# Side-chain changes in a minibinder against a DUF5071 protein

The target is a DUF5071 domain-containing protein from Pseudomonadota.

Target sequence: MCSDLAALLPRDKFDTERAEAIVALGFPAVEPIVPALLEWMQDMNWPVAQVLQPFLAGIGTPLYPHLRRILQADDDV

Starting binder: SLRAAKLRRRQRKVRALMLLLAQAALAEPNPEAIGEWMADEIIKAIEKYKDDPKVLQSIRDTWEEVKAILEKAGRPELAGPVDRELAAN

Predicted complex (target, then binder):
């Protein structure tokens, strides 16, 4: 399970220390939490989003199914 | 108002993910196929939101931002497939 990875998720939009730890751990190690990381990409003005964007963009082809899922989802409220 | 809040969140998320996709395309070692993938996904989004003109306009506005990113990076040709599909809609 990926519960240990969940402890690395940023606590707020300013928690760049956890974002940087995620980047250091790298892909594919962090793949189970990529959907959660994509939620931080709501606003590119957020410091966490700025740290994560180049890392996520560099994942390449494995990123696209996660992007498709979120782009096509009819999310609840 | 709940529908309005859901709509605004959806618009922000779509915008952010489209911008991320543009950066991923520029980082891809062989990016020619990625333009076709972007076109496919954008067309699916247009079909999904065809009855919601505010979401459609947000997609179009964000696409203009993506094109500016691609042009600045020296890769305006990557926009071609998407522009063709948007002109068809």
């Amino acid at each position: 399970m990926c519960s240990d990875l969940a402890a690395l998720l940023p606590r707020d939009k300013f928690d760049t220390e956890r974002a940087e730890a995620i980047v250091a751990l790298g892909f594919p190690a962090v793949e189970p939490i990529v959907p959660a990381l994509l939620e931080w990409m709501q606003d590119m003005n957020w410091p966490v989003a700025q740290v994560l964007q180049p890392f996520l963009a560099g994942i390449g082809t494995p990123l696209y199914p996660h992007l498709r899922r979120i782009l096509q989802a009819d999310d609840d409220v | 108002s709940l529908r309005a809040a859901k709509l605004r969140r959806r618009q922000r998320k779509v915008r952010a993910l489209m911008l991320l996709l543009a950066q991923a395309a520029l980082a891809e070692p062989n990016p020619e196929a990625i333009g076709e993938w972007m076109a496919d996904e954008i067309i699916k989004a247009i079909e999904k939101y065809k009855d919601d003109p505010k979401v459609l306009q947000s997609i179009r506005d964000t696409w203009e931002e993506v094109k500016a990113i691609l042009e600045k990076a020296g890769r305006p040709e990557l926009a071609g497939p998407v522009d063709r599909e948007l002109a068809a809609n």

Each effect described here is judged from a predicted interface, so structures and outcomes alike are computed rather than measured.

## Mutant 1: L2Y, L20I, E28A, E41N

The binder carrying L2Y, L20I, E28A and E41N is predicted to underperform the starting design, our first template. In the template, L20 on helix 1 rests against the target's Q53, L56, A57 and L63, and E41 on helix 2 pairs with target R68. Binder L2 and E28 make little contact. The mutant cannot be placed reliably on the target, so positions 20 and 41 are only suspects.

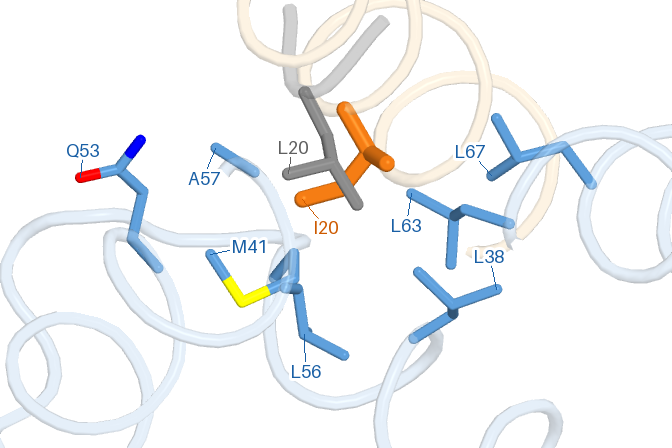
L20I near target Q53, L56, A57 and L63, with the old side chain gray, the new one orange and target residues blue. The close-ups each come from a single predicted structure, whose polar contacts are dashed; the text goes by what most predictions agree on, which may be fewer bonds.

## Mutant 2: K13L

K13L is predicted to be neutral for binding. This helix 1 lysine forms salt bridges with the target's E39 and D75, whereas leucine lies against its E39, Q42 and I70. Binder R10 also gains a hydrogen bond to the backbone of target I70. The new contacts may offset the lost charge pairs, and the template keeps its lysine.

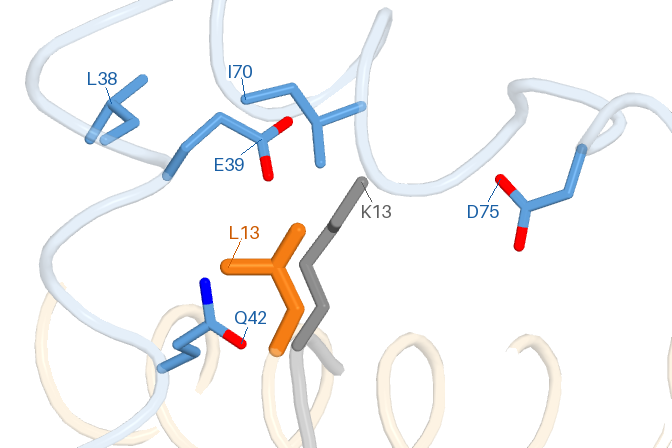
K13L with target E39, Q42, I70 and D75.

## Mutant 3: A24Y

Applied to the template, A24Y disfavors predicted binding. The alanine, late in helix 1, sits against target A57. No dependable arrangement emerges for the tyrosine mutant, but a site where two alanines meet probably has little room for an aromatic ring.

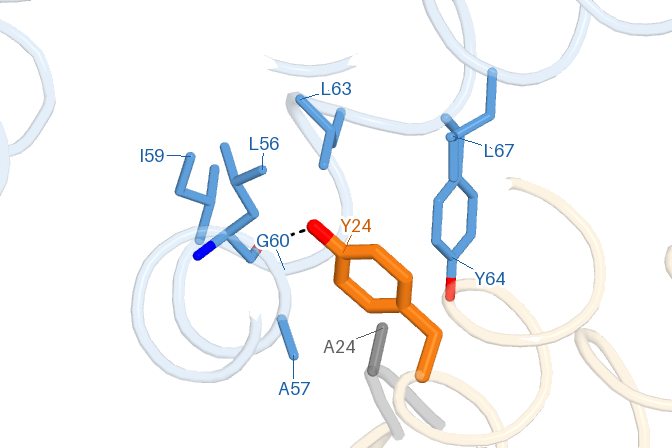
A24Y among target A57, G60, L63 and Y64.

## Mutant 4: L17A

With L17A, the binder outperforms the template in predicted binding. Leucine reaches from the middle of helix 1 to the target's L38, L67, I70 and L71, and alanine keeps only the last two. Other contacts shift: binder L20 trades target L56 for M41, binder R12 replaces A16 against target Q42, and binder A45 meets target L71. I suspect the smaller side chain lets the helix seat more comfortably. This mutant becomes the template.

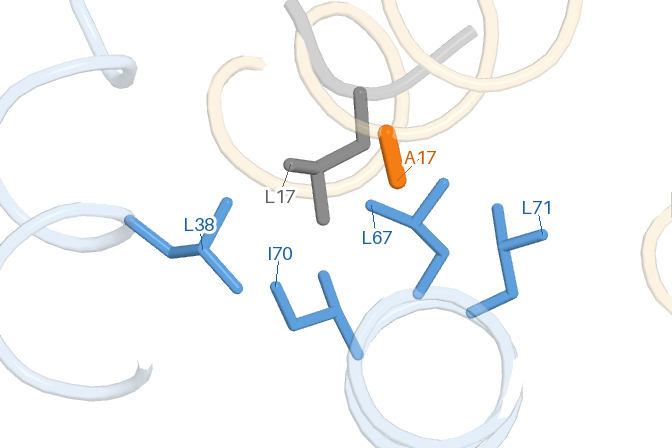
L17A facing target L38, L67, I70 and L71.

## Mutant 5: R12Y, M18F, L20Y, Y49I

Together, R12Y, M18F, L20Y and Y49I are strongly unfavorable for predicted binding. In the template, R12 leans on target Q42 and L20 fits among target M41, Q53 and L67, while binder M18 and Y49 are marginal. Crowding from a larger, more polar residue at 20 is plausible, but the mutant's placement is too uncertain to blame any one change.

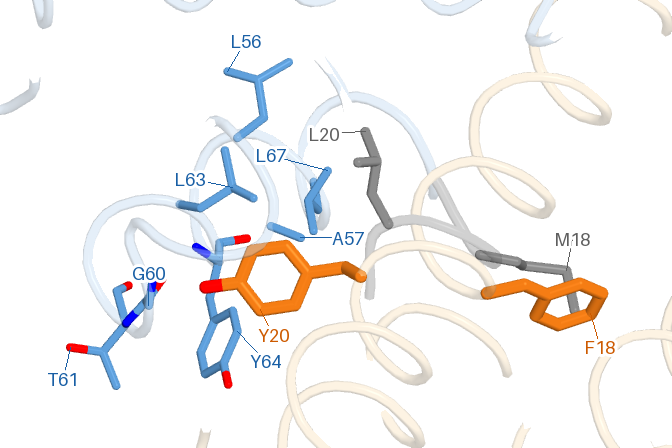
L20Y and M18F laid onto the earlier design's pose, near target L56, A57, L63, Y64 and L67.

## Mutant 6: E41Y

Introducing E41Y into the template is expected to weaken binding. The glutamate both lies against target R68 and forms a salt bridge with it. Tyrosine preserves the packing but has no negative charge to offer the arginine. That likely explains the loss, which a new contact between binder K44 and target Q72 does not repair.

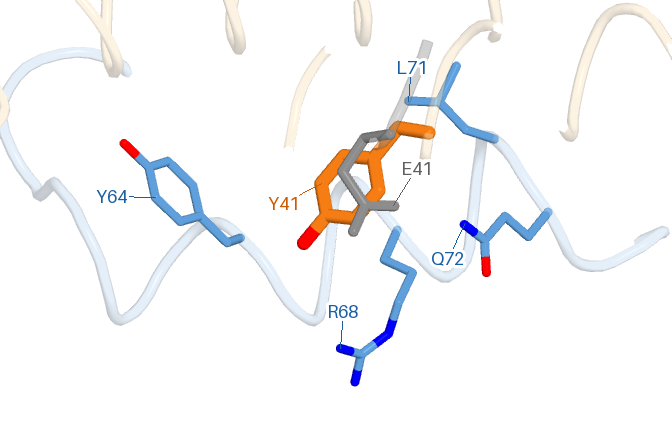
E41Y beside target Y64, R68, L71 and Q72.

## Mutant 7: W37Q

The W37Q binder is predicted to outperform the template by a wide margin. Tryptophan on helix 2 spans the target's Y64 and R68, while glutamine touches only Y64. Nearby, the backbone of binder L21 gains a hydrogen bond to target Y64, binder E28 gains one to target T61, and binder A24 moves from target A57 to G60. Removing the bulky indole seems to let this end of the binder settle into those bonds. W37Q joins L17A in the template.

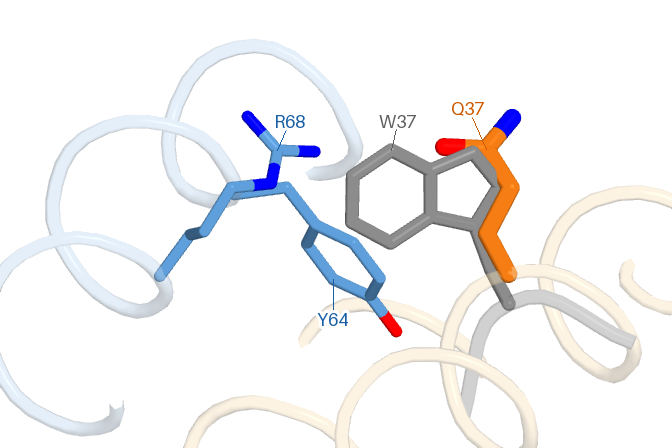
W37Q next to target Y64 and R68.

## Mutant 8: K6R, E28D, I34G, R75K

The combination of K6R, E28D, I34G and R75K is neutral for computed binding. In the loop after helix 1, aspartate at 28 keeps the glutamate's hydrogen bonds to target T61. Glycine at 34 gives up most of the isoleucine's contact with target T61 and Y64, though binder Q37 now reaches T61 and may compensate. Binder positions 6 and 75 hardly engage the target. None of these changes is kept here.

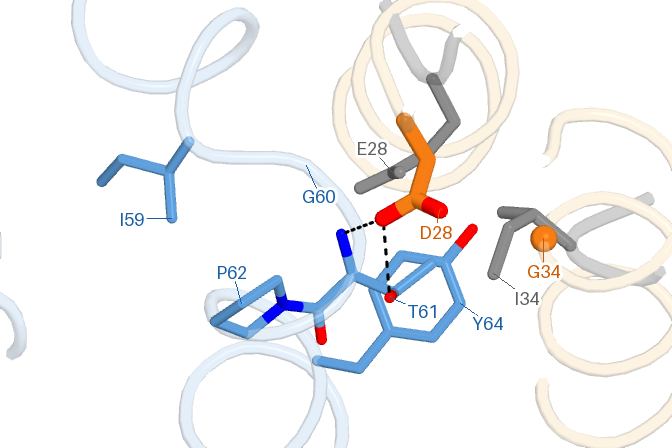
E28D and I34G around target G60, T61 and Y64.

## Mutant 9: K6M, R12A, A16S, L21F

Applied to the template, K6M, R12A, A16S and L21F strongly disfavor modelled binding. Phenylalanine at 21 still meets the target's Y64 and L67 and adds L71, but the backbone hydrogen bond to Y64 disappears, and binder V14 loses target L71. Serine at 16 puts a polar group against the target's nonpolar M41. Either could be costly, more plausibly than the peripheral changes at 6 and 12, but none is tested alone.

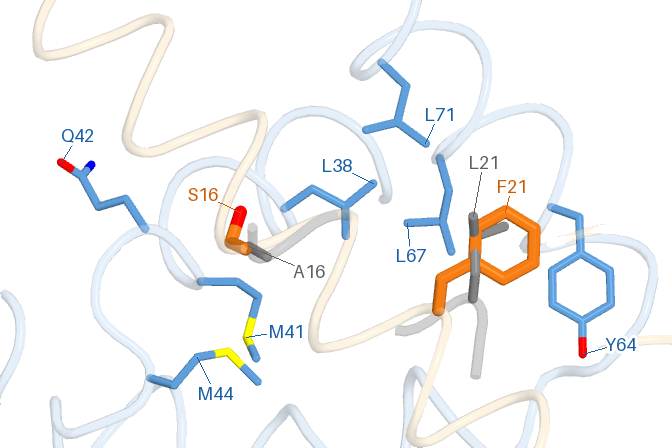
L21F and A16S with target M41, Y64, L67 and L71.

## Mutant 10: K44S

Carrying K44S, the binder matches the template in predicted binding. Lysine and serine alike only graze target Q72 from helix 2, so there is probably little to lose. Binder A45 picks up target L71 without evident benefit, and the template stands.

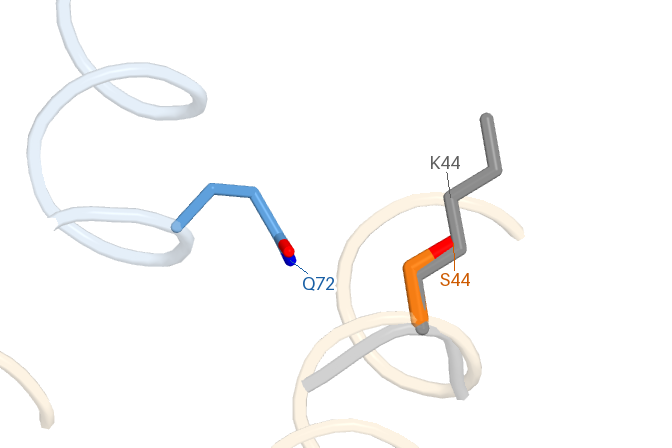
K44S near target Q72.

## Mutant 11: A17I

A17I is computed to be unfavorable for binding. Isoleucine adds target L67 to the alanine's contacts with target I70 and L71. However, binder K13 loses its salt bridge to target E39, and binder V14 comes away from target L71. Leucine and isoleucine both rank below alanine here, which suggests that bulk at 17 disturbs the fit of the neighboring helical turn.

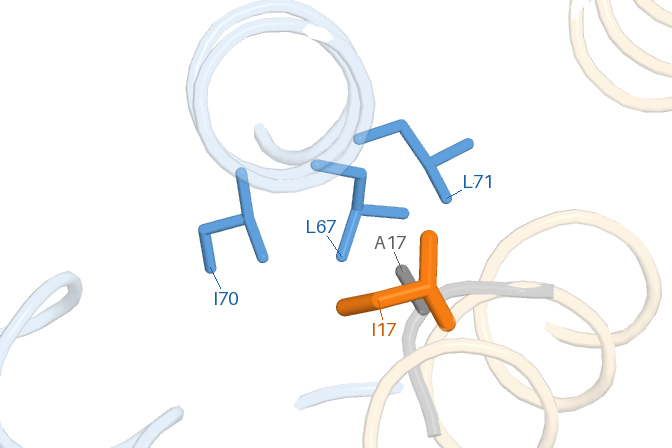
A17I against target L67, I70 and L71.

## Mutant 12: A27E

On the template, A27E is predicted to be binding-neutral. Alanine at the end of helix 1 just brushes the target's A57 and G58, and glutamate makes fuller contact with G58. It gains no salt bridge or hydrogen bond, so this looks like a rim position that tolerates a charge without using it. The alanine stays.

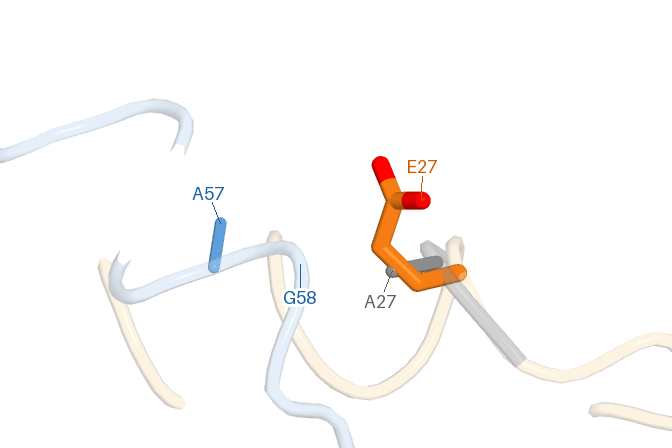
A27E beside target A57 and G58.

## Mutant 13: R9D, R10S, L19F, A24V

The binder with R9D, R10S, L19F and A24V falls below the template in predicted binding. Aspartate at 9 forfeits the arginine's salt bridge to target E39 and its hold on target V77. Serine at 10 drops a faint contact, and phenylalanine at 19 loses target M44. Valine at 24 touches more of the target than alanine does, yet binder E28 loses its hydrogen bonds to target T61. Several of these losses may contribute.

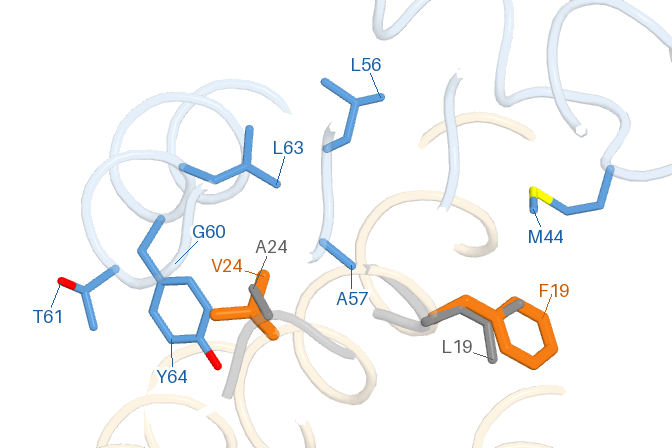
A24V and L19F with target M44, A57, G60, L63 and Y64.

## Mutant 14: R9K, A24E, E28H, Q37M

As a set, R9K, A24E, E28H and Q37M are highly unfavorable for modelled binding. Lysine at 9 keeps the charge but not the bridge to target E39, and histidine at 28 loses the hydrogen bonds to target T61. Glutamate at 24 hydrogen-bonds to the backbone of target G60 but brings a charge against target L63 and Y64, where shedding water could be expensive. Methionine at 37 still meets target Y64. Their individual effects cannot be separated.

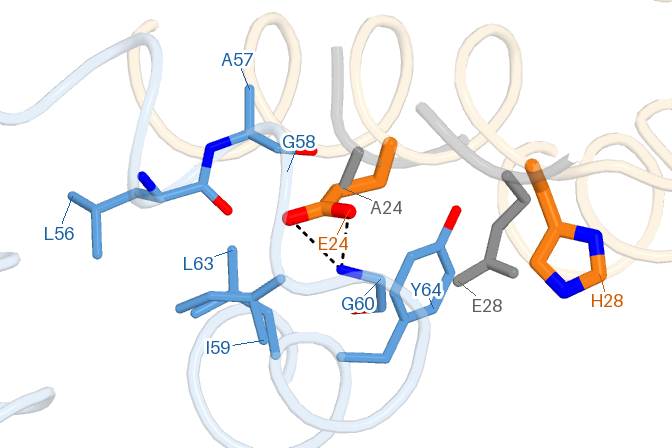
A24E and E28H near target A57, G60, L63 and Y64.

## Mutant 15: A25L

Made on the template, A25L strongly disfavors predicted binding. Both side chains only skim target Y64, so direct contact does not explain the drop. Elsewhere, binder L21 loses its backbone hydrogen bond to target Y64, and binder L20 slides from target M41 and L67 to L56 and L63. My reading is that the extra bulk displaces helix 1.

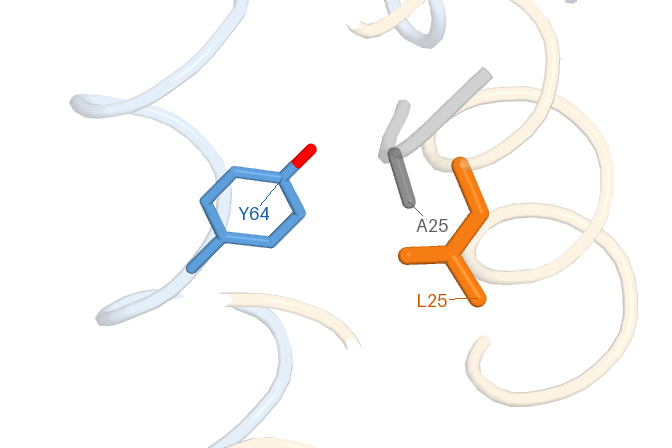
A25L next to target Y64.

## Mutant 16: Q23M

The binder bearing Q23M is expected to bind about as well as the template. Glutamine on helix 1 lies along target Q53 and hydrogen-bonds to it, while methionine retains only the packing. That hydrogen bond appears dispensable, perhaps because water can satisfy the target side chain equally well. The change is not carried forward.

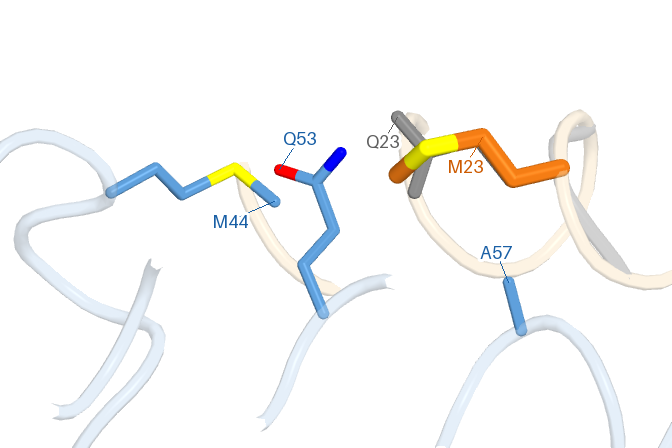
Q23M with target M44, Q53 and A57.

## Mutant 17: K13G, L21M, M38R, E41D

Combining K13G, L21M, M38R and E41D is very unfavorable for predicted binding. Glycine at 13 removes salt bridges to target E39 and D76 and may loosen the helix. With methionine at 21, the backbone hydrogen bond to target Y64 is gone, and arginine at 38 sets a charge beside that ring. Aspartate at 41 hydrogen-bonds to target Y64 but no longer forms the salt bridge with target R68. No single cause can be assigned.

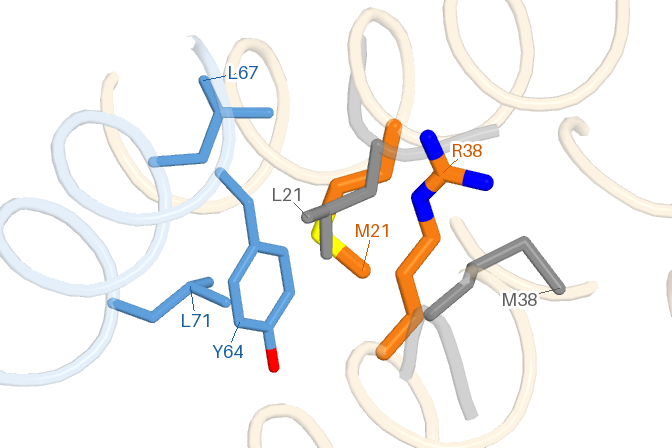
L21M and M38R around target Y64, L67 and L71.

## Mutant 18: R60K

Applied to the template, R60K leaves computed binding about the same. Neither side chain at this helix 3 position makes lasting contact with the target, and the charge is conserved, which fits the lack of effect. The template is unchanged.

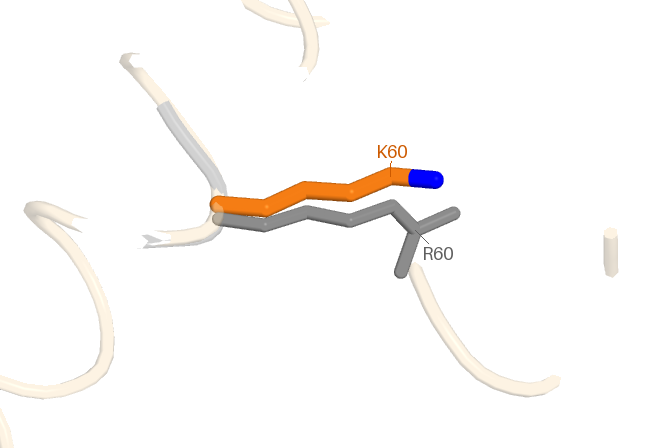
R60K, with no target residue close enough to draw.

## Mutant 19: Q23L, E28D, I34A, D52H

The binder carrying Q23L, E28D, I34A and D52H is predicted to outperform the template. Leucine at 23 stays against target Q53 without the hydrogen bond, aspartate at 28 both bonds to and rests on target T61, and alanine at 34 largely withdraws from target T61 and Y64. Histidine at loop position 52 makes a new contact with target V77 and removes a negative charge near the target's acidic D74–D76 stretch. Binder A24 also regains target A57.

Similar changes at 23, 28 and 34 are neutral in mutants 8 and 16, which makes D52H a tempting explanation, but no mutant isolates it. All four changes are kept.

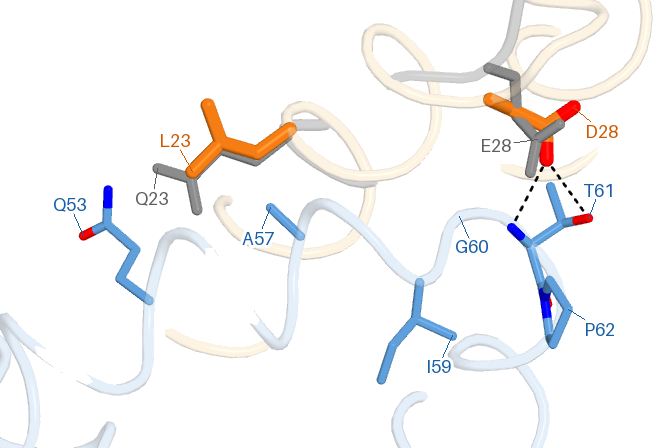
E28D and Q23L with target Q53, A57, G60 and T61.

## What this target wants from a binder

Mutant 19 is the best design overall. It carries L17A, Q23L, E28D, I34A, W37Q and D52H, and is predicted to bind far better than the start, with a confidently modelled interface.

Final binder: SLRAAKLRRRQRKVRAAMLLLALAALADPNPEAAGEQMADEIIKAIEKYKDHPKVLQSIRDTWEEVKAILEKAGRPELAGPVDRELAAN

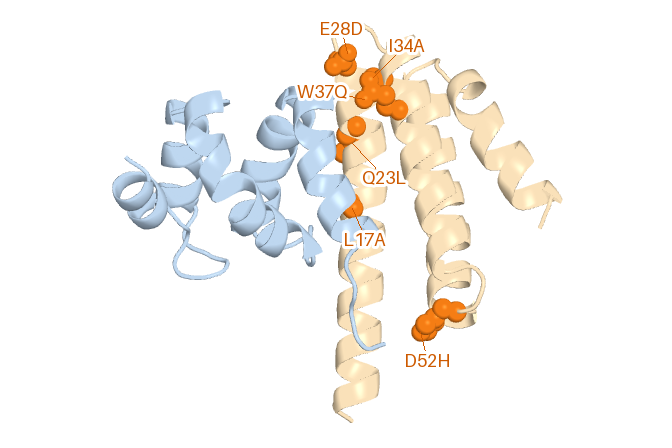
The whole final complex, with the target pale blue, the binder pale orange and side chains that differ from the start as orange spheres.

The predictions favor a close-fitting, nonpolar face on helix 1. Binder V14, A16, A17, L19, L20 and L21 cover the target's M41, M44, Y64, L67, I70 and L71. Alanine is preferred at 17, 24 and 25, where every larger residue tested alone ranks lower. Leucine is the safer choice at 20 and 21, though its replacements appear only alongside other changes. On helix 2, glutamine at 37 is much preferred to tryptophan.

Around that face, the predictions favor specific polar partners: an acidic side chain at 28 to hydrogen-bond with target T61, and glutamate at 41 to pair with target R68. The binder's basic R9, R10, K13 and K48 complement the target's E39, D74 and D75, although leucine is tolerated at 13 in the starting design. Binder positions 23, 27, 44 and 60 also accept the single changes tried.

The things to avoid are extra bulk where the helices approach closely, loss of the charge pair with target R68, and changes that disturb the hydrogen bonds to target T61 and Y64. In these models, a side chain that touches more of the target is often a poor trade if its neighbors lose their hold.